The target is an ABM domain-containing protein.

Target sequence: MILRLWRGRIRTADRQAYADYIGETGGADYRSTPGNLGFQMLFRDLGDGRSEVTTLSWWRTLEDITAFAGADIALARYYPEDDRFLLDRPREVEHHEVSADSLFSPPSPARRDDQRSGAT

Starting minibinder sequence: MSEEEKKLLKEYKAGYITAAALYRRFRNDLAYLLKRYGDDEDKEFIRETRQNIKEQREEMKKYAKLIEELLQ

Predicted structure:
């Protein structure tokens, strides 16, 4: 499982408008791309009228990301409406191999199939 | 297929994949913009988004043709 991480900055006053924009554009792409497991958008108030925005998206494989991001998955992608919101435009995004996880992984040490005998 | 032809095929597929991803995102962006601002051709970002959609569609056609020709 792969975490794709992008980080940028917006005006704090724009947080809801930006969330709506990304939810309806990038969020729709995440949900419709095979191999996407989910996404989160995070805000952190910087205390100076700006907020840090982090987008986290979760993927089965690096290859699955290509349908979302294109063949060069390390590049950040920007669109015309981003110019209304973004205070910076980092060139690249990070990809992290997930080694421990309790959000998407099956829960117990025993597989679900091992519990097919009707255990409660 | 030669090693040179395999390398070209990989490059053409990468170009197609990239164009398809951008085309899909620009279409979603356009749907958002039209919902929020209406179909207002005086808005530069609406015109630009339409142009970007057109350009990526042409890129997809270009790479699809190059792939077809290479596989003949």

Nothing here comes from a binding experiment; every structure and every outcome is a computed prediction.

If R36K is introduced into the starting design, predicted binding stays about the same. R36, on the binder's first helix, only grazes target D20, and the lysine that replaces it sits near the like charge of target R84. The swap keeps a long, positive side chain and gives up little contact, which may be why it is tolerated. The starting design remains the reference, the best design so far, on which the next mutant is built.

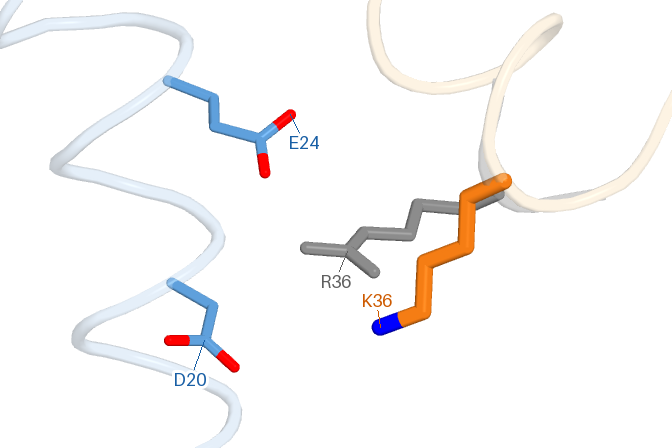
R36K near target D20 and E24, with the old side chain in gray, the new one in orange and target residues in blue. Here and below, any dashes link polar atoms that lie close in one sampled model; a bond that most other predictions lack is treated as absent in the text.

Engagement of the target by the D29N and N52T double mutant is predicted to strengthen. On the first helix, binder D29 lies against target T25, whereas N29 lies against target Y79. On the second helix, N52 brushes target P80, while T52 makes no lasting contact. Binder R25 also gains a hydrogen bond to target Y79, and binder Y37 settles against target E81. Removing a negative charge near an acidic surface plausibly helps, although the two mutations are not tested separately. This mutant becomes the reference.

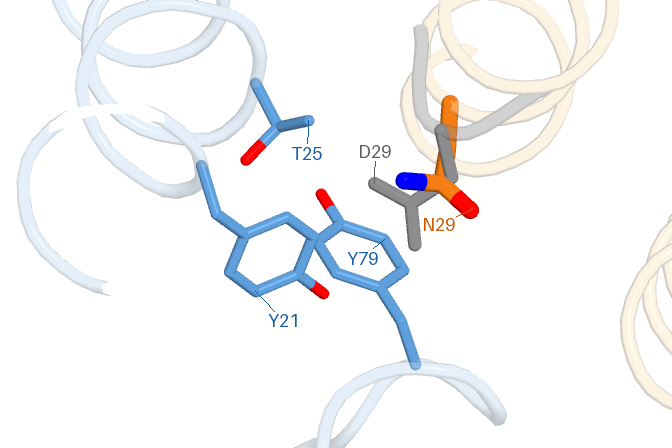
D29N with target Y21, T25 and Y79.

Binding to the target after N29S is predicted to weaken. The serine touches target P80 instead of Y79, and its neighbours shift. Binder R25 trades packing on target F68 for R77, and binder L22 and F26 lose contact with target R77 and Y79, respectively. A new salt bridge from binder K35 to target E24 apparently does not compensate. Serine may be too short to maintain the arrangement around Y79, and N29 stays.

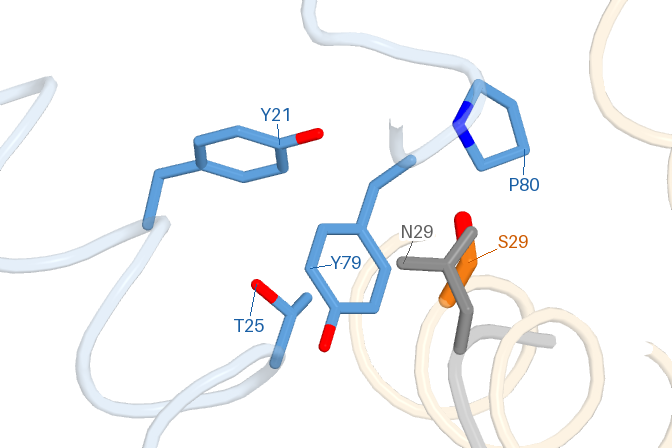
N29S with target Y21, T25, Y79 and P80.

With F26L in place, modelled binding falls. The F26 ring on the first helix covers both target Y79 and P80, but leucine reaches only Y79. Binder Y37 also loses its hydrogen bond and packing with target E81, and binder F45 comes away from P80. Flat aromatic rings sit well against proline, so the phenylalanine probably steadies this whole patch. It is retained.

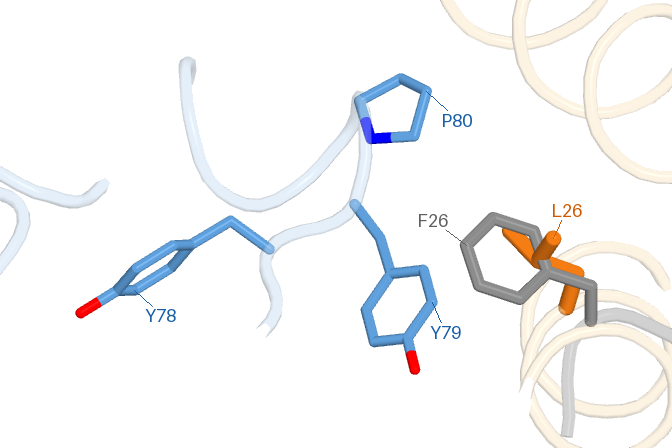
F26L with target Y78, Y79 and P80.

Computed affinity following R25I turns out far lower. In the reference, this first-helix arginine lies against target D29, F68 and Y79, hydrogen bonding to Y79 and to the F68 backbone. Isoleucine has neither the reach nor the polar groups to do the same. That is the likely cause, though the mutant cannot be placed reliably on the target. R25 is kept.

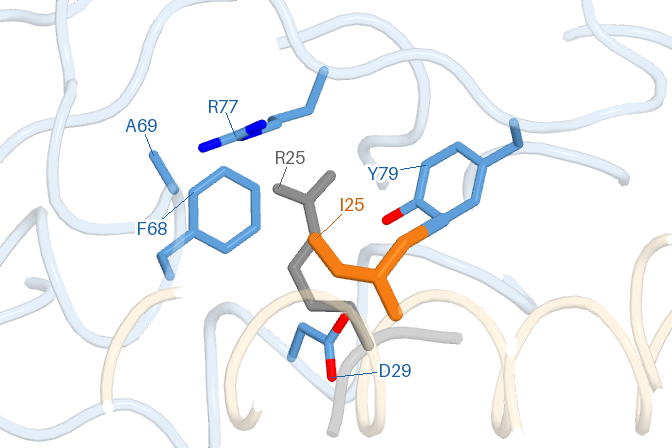
R25I with target D29, F68, A69, R77 and Y79.

If R24Q and F26Y are introduced together on the first helix, the prediction is weaker binding. Binder R24 donates hydrogen bonds to target T33 and the A67 backbone, while the shorter glutamine merely skims target S32. Binder Y26 keeps the ring contacts with target Y79 and P80 and adds a hydrogen bond to the Y78 backbone. The contacts point to the lost arginine as the cost, but a double mutant cannot settle that. Neither mutation is carried forward.

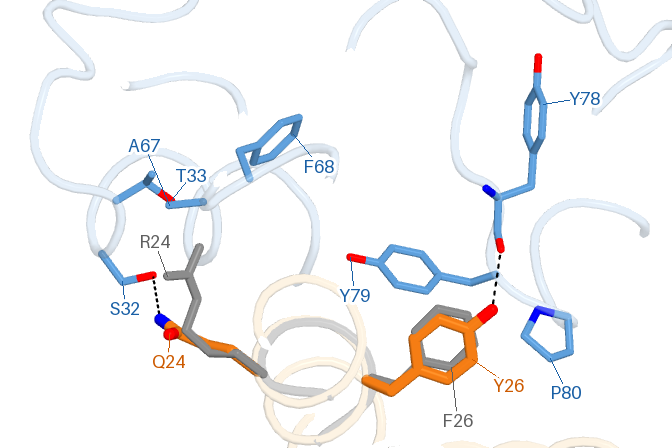
F26Y and R24Q with target S32, T33, A67, Y78, Y79 and P80.

Engagement by the N29D and Y37R mutant is expected to drop sharply. In the reference, binder N29 rests on target Y79, and Y37, further along the same helix, lies against target E81 and hydrogen bonds to both E81 and R84. The mutant gives no trustworthy complex. Aspartate restores a negative charge, and arginine may be repelled by target R84, so either could contribute. The reference is unchanged.

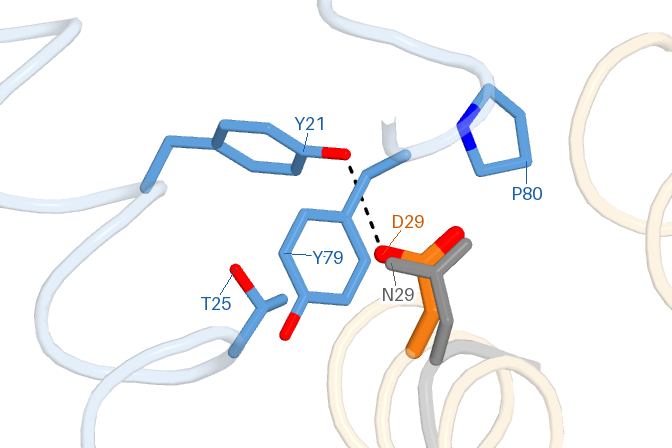
N29D with target Y21, T25, Y79 and P80.

Predicted binding after L33T and E48D is greatly reduced. L33 on the binder's first helix leans on target E81, and E48 on the second leans on target P80. Both replacements are shorter, and both are less favorable in a helix. Lost reach or weaker helices could explain the result, but there is no dependable bound structure to check. Both mutations are dropped.

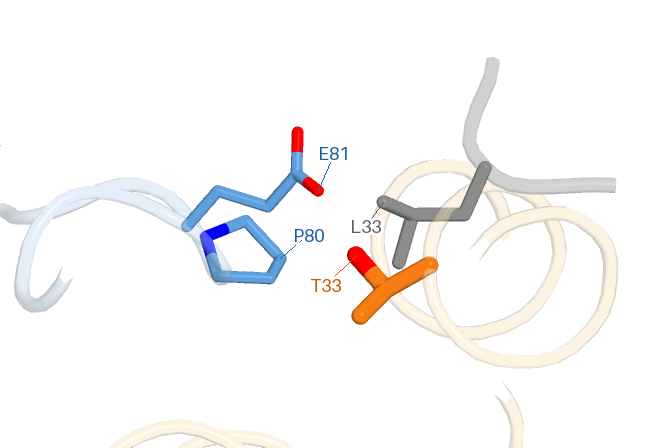
L33T with target P80 and E81.

With K43N in place, predicted binding rises. Position 43 lies in a binder loop, where neither lysine nor asparagine holds a steady contact with the target. Elsewhere, binder R36 gains a salt bridge to target E81. Asparagine often suits turns and might adjust how the helices sit, but the contacts at position 43 do not explain the gain. This mutant is the new reference.

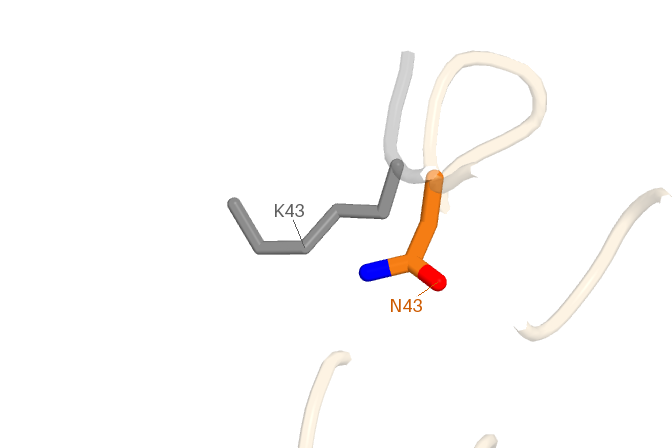
K43N, with no target residue close enough to be drawn.

Modelled affinity following N29I turns out much lower. The isoleucine still touches target Y79 and adds target T25, yet binder Y37 loses its packing against target E81, and binder F45 its packing against target R84. A branched, nonpolar side chain may fit this partly polar site awkwardly and displace the contacts beyond it. An extra local contact need not improve the interface as a whole, and N29 stays.

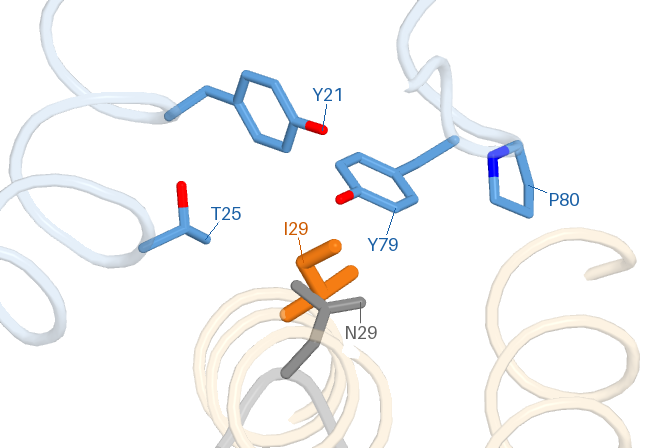
N29I with target Y21, T25, Y79 and P80.

If I17Q and R24I are introduced, binding is predicted to suffer badly. On the reference's first helix, I17 nestles against target T66, G70 and A71, while R24 hydrogen bonds to target S32, T33 and the A67 backbone. The pair puts a polar group at a packing site and a nonpolar one at a hydrogen-bonding site. Either mismatch could explain why no convincing complex emerges, and neither mutation is kept.

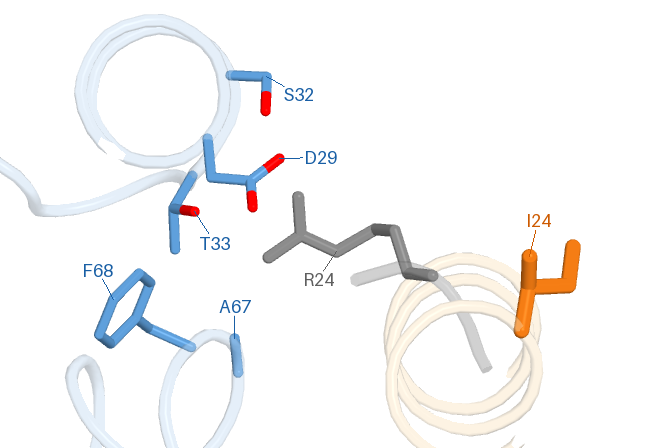
R24I with target D29, S32, T33, A67 and F68.

Engagement of the target by the R36F mutant is computed to weaken greatly. Binder R36 now forms a salt bridge with target E81, which phenylalanine cannot make, and the mutant's position on the target is uncertain. Since lysine is tolerated here in the starting design, the site seems to suit a flexible, positive side chain better than a rigid hydrophobic ring. R36 remains.

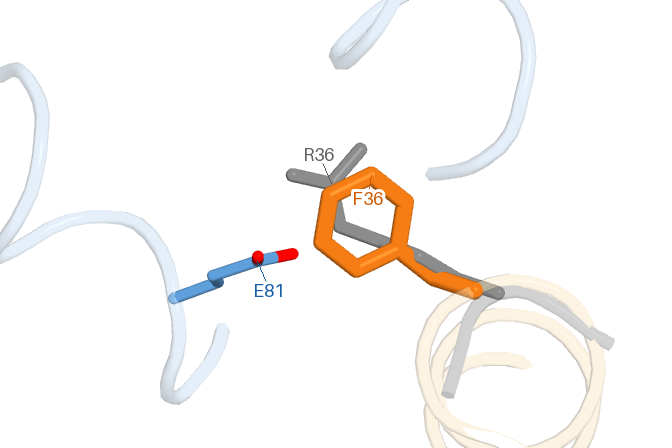
R36F laid onto the earlier design's pose, with target E81.

Binding after A21Y and R36N is predicted to be far weaker. The small A21 on the binder's first helix lightly touches the whole target stretch from T66 to G70, which suggests little room for tyrosine. Asparagine at binder position 36 also removes the charge that pairs with target E81. With two mutations and no reliable placement, crowding cannot be separated from the lost salt bridge. The reference stands.

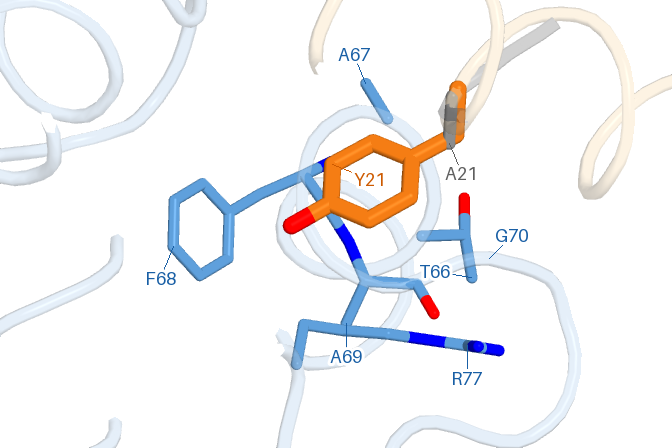
A21Y laid onto the earlier design's pose, with target T66 through G70 and R77.

With A14V in place, computed binding falls. A14, on the first helix at the edge of the interface, just reaches target A71, and valine makes fuller contact with it. The contacts therefore do not account for the decline, although valine's lower preference for helices is one possibility. The alanine is kept.

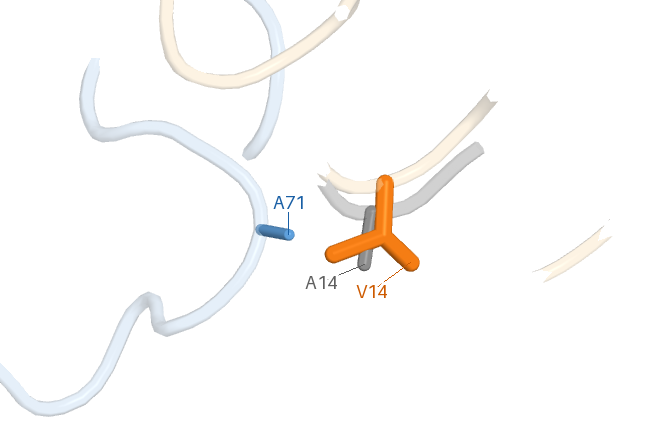
A14V with target A71.

Predicted affinity following F45W turns out higher. On the binder's second helix, F45 lies against target P80, E81 and R84, and tryptophan keeps the same partners. Its larger ring presumably covers the proline and the long charged side chains more fully, improving a patch that already exists. This mutant becomes the reference.

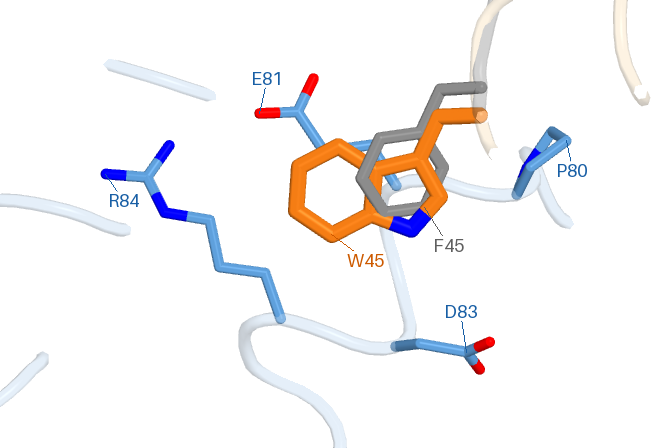
F45W with target P80, E81, D83 and R84.

If L33R is introduced, the predicted verdict is a severe loss of binding. Binder L33 rests against target E81, so an opposite charge might look attractive, but the mutant finds no well-defined position on the target. Leucine probably contacts the nonpolar stem of the glutamate, in a space poorly suited to a long, charged group. That reading also fits the earlier mutant containing L33T. The leucine stays.

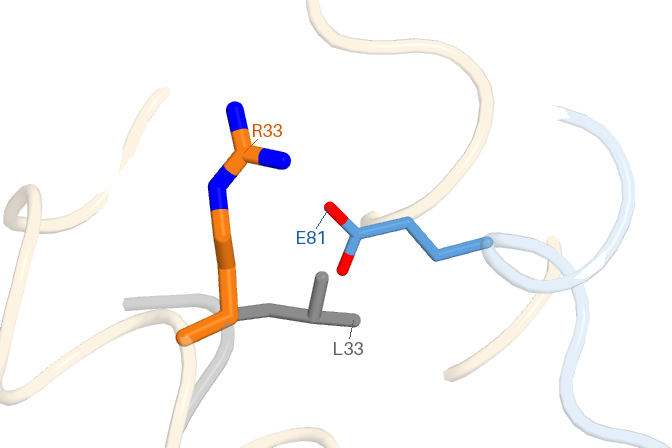
L33R laid onto the earlier design's pose, with target E81.

Engagement by the N29W and Y37H mutant is expected to decline steeply. In the reference, binder N29 touches target Y79, while binder Y37 both packs against and hydrogen bonds to target E81. Tryptophan may be too bulky for the first site and histidine too short for the second, but no credible complex is available to tell these apart. Neither mutation is adopted.

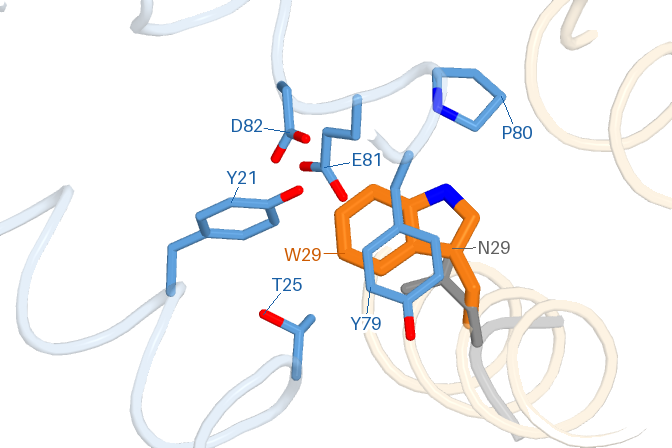
N29W laid onto the earlier design's pose, with target Y21, T25, Y79, P80, E81 and D82.

The best design overall carries D29N, K43N, F45W and N52T, and it is predicted to bind far better than the starting design, with a confidently modelled interface.

Final sequence: MSEEEKKLLKEYKAGYITAAALYRRFRNNLAYLLKRYGDDEDNEWIRETRQTIKEQREEMKKYAKLIEELLQ

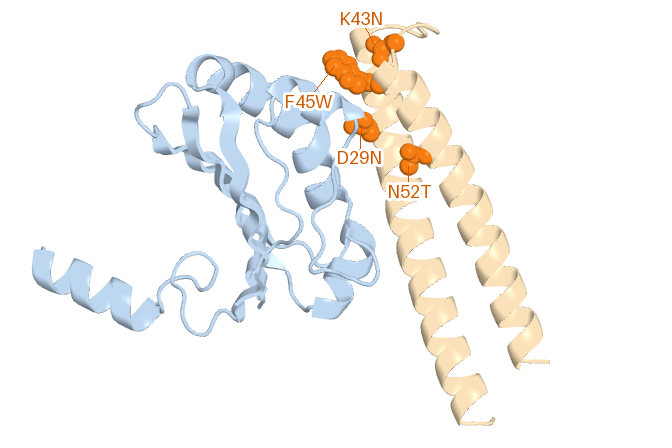
The whole final complex, with the target in pale blue, the binder in pale orange and the side chains that differ from the start as orange spheres.

For this target, the predictions favor a binder whose first helix combines long, polar side chains with close packing. Arginine at binder position 25 has the clearest support: it forms a salt bridge with target D29 and hydrogen bonds to target Y79 and the F68 backbone. Arginine at 24 reaches target S32, T33 and the A67 backbone. Along target T66 to A71, the favored design presents a nonpolar I17, a hydrogen-bonding T18 and a small A21, although positions 17, 21 and 24 are changed only in double mutants and T18 is untested.

Around target Y79, P80, E81 and R84, the predictions favor aromatic and nonpolar binder residues: phenylalanine at 26, leucine at 33, tyrosine at 37 and, from the second helix, tryptophan at 45. Binder Y32, also untested, links target E81 to target Y21, E24 and T25. Binder position 29 does best with the neutral, polar, medium-sized asparagine. Position 36 suits a flexible positive residue, though its salt bridge is absent from the final model, where it lies near the like charge of target R84. Asparagine at loop position 43 appears to help indirectly.

The predictions argue against replacing the binder's interface arginines with hydrophobic residues, giving up the ring at 26, putting arginine at 33, or using serine or isoleucine at 29. Added bulk is favored at 45, where it extends an existing aromatic contact, but disfavored at 14 and probably at 21.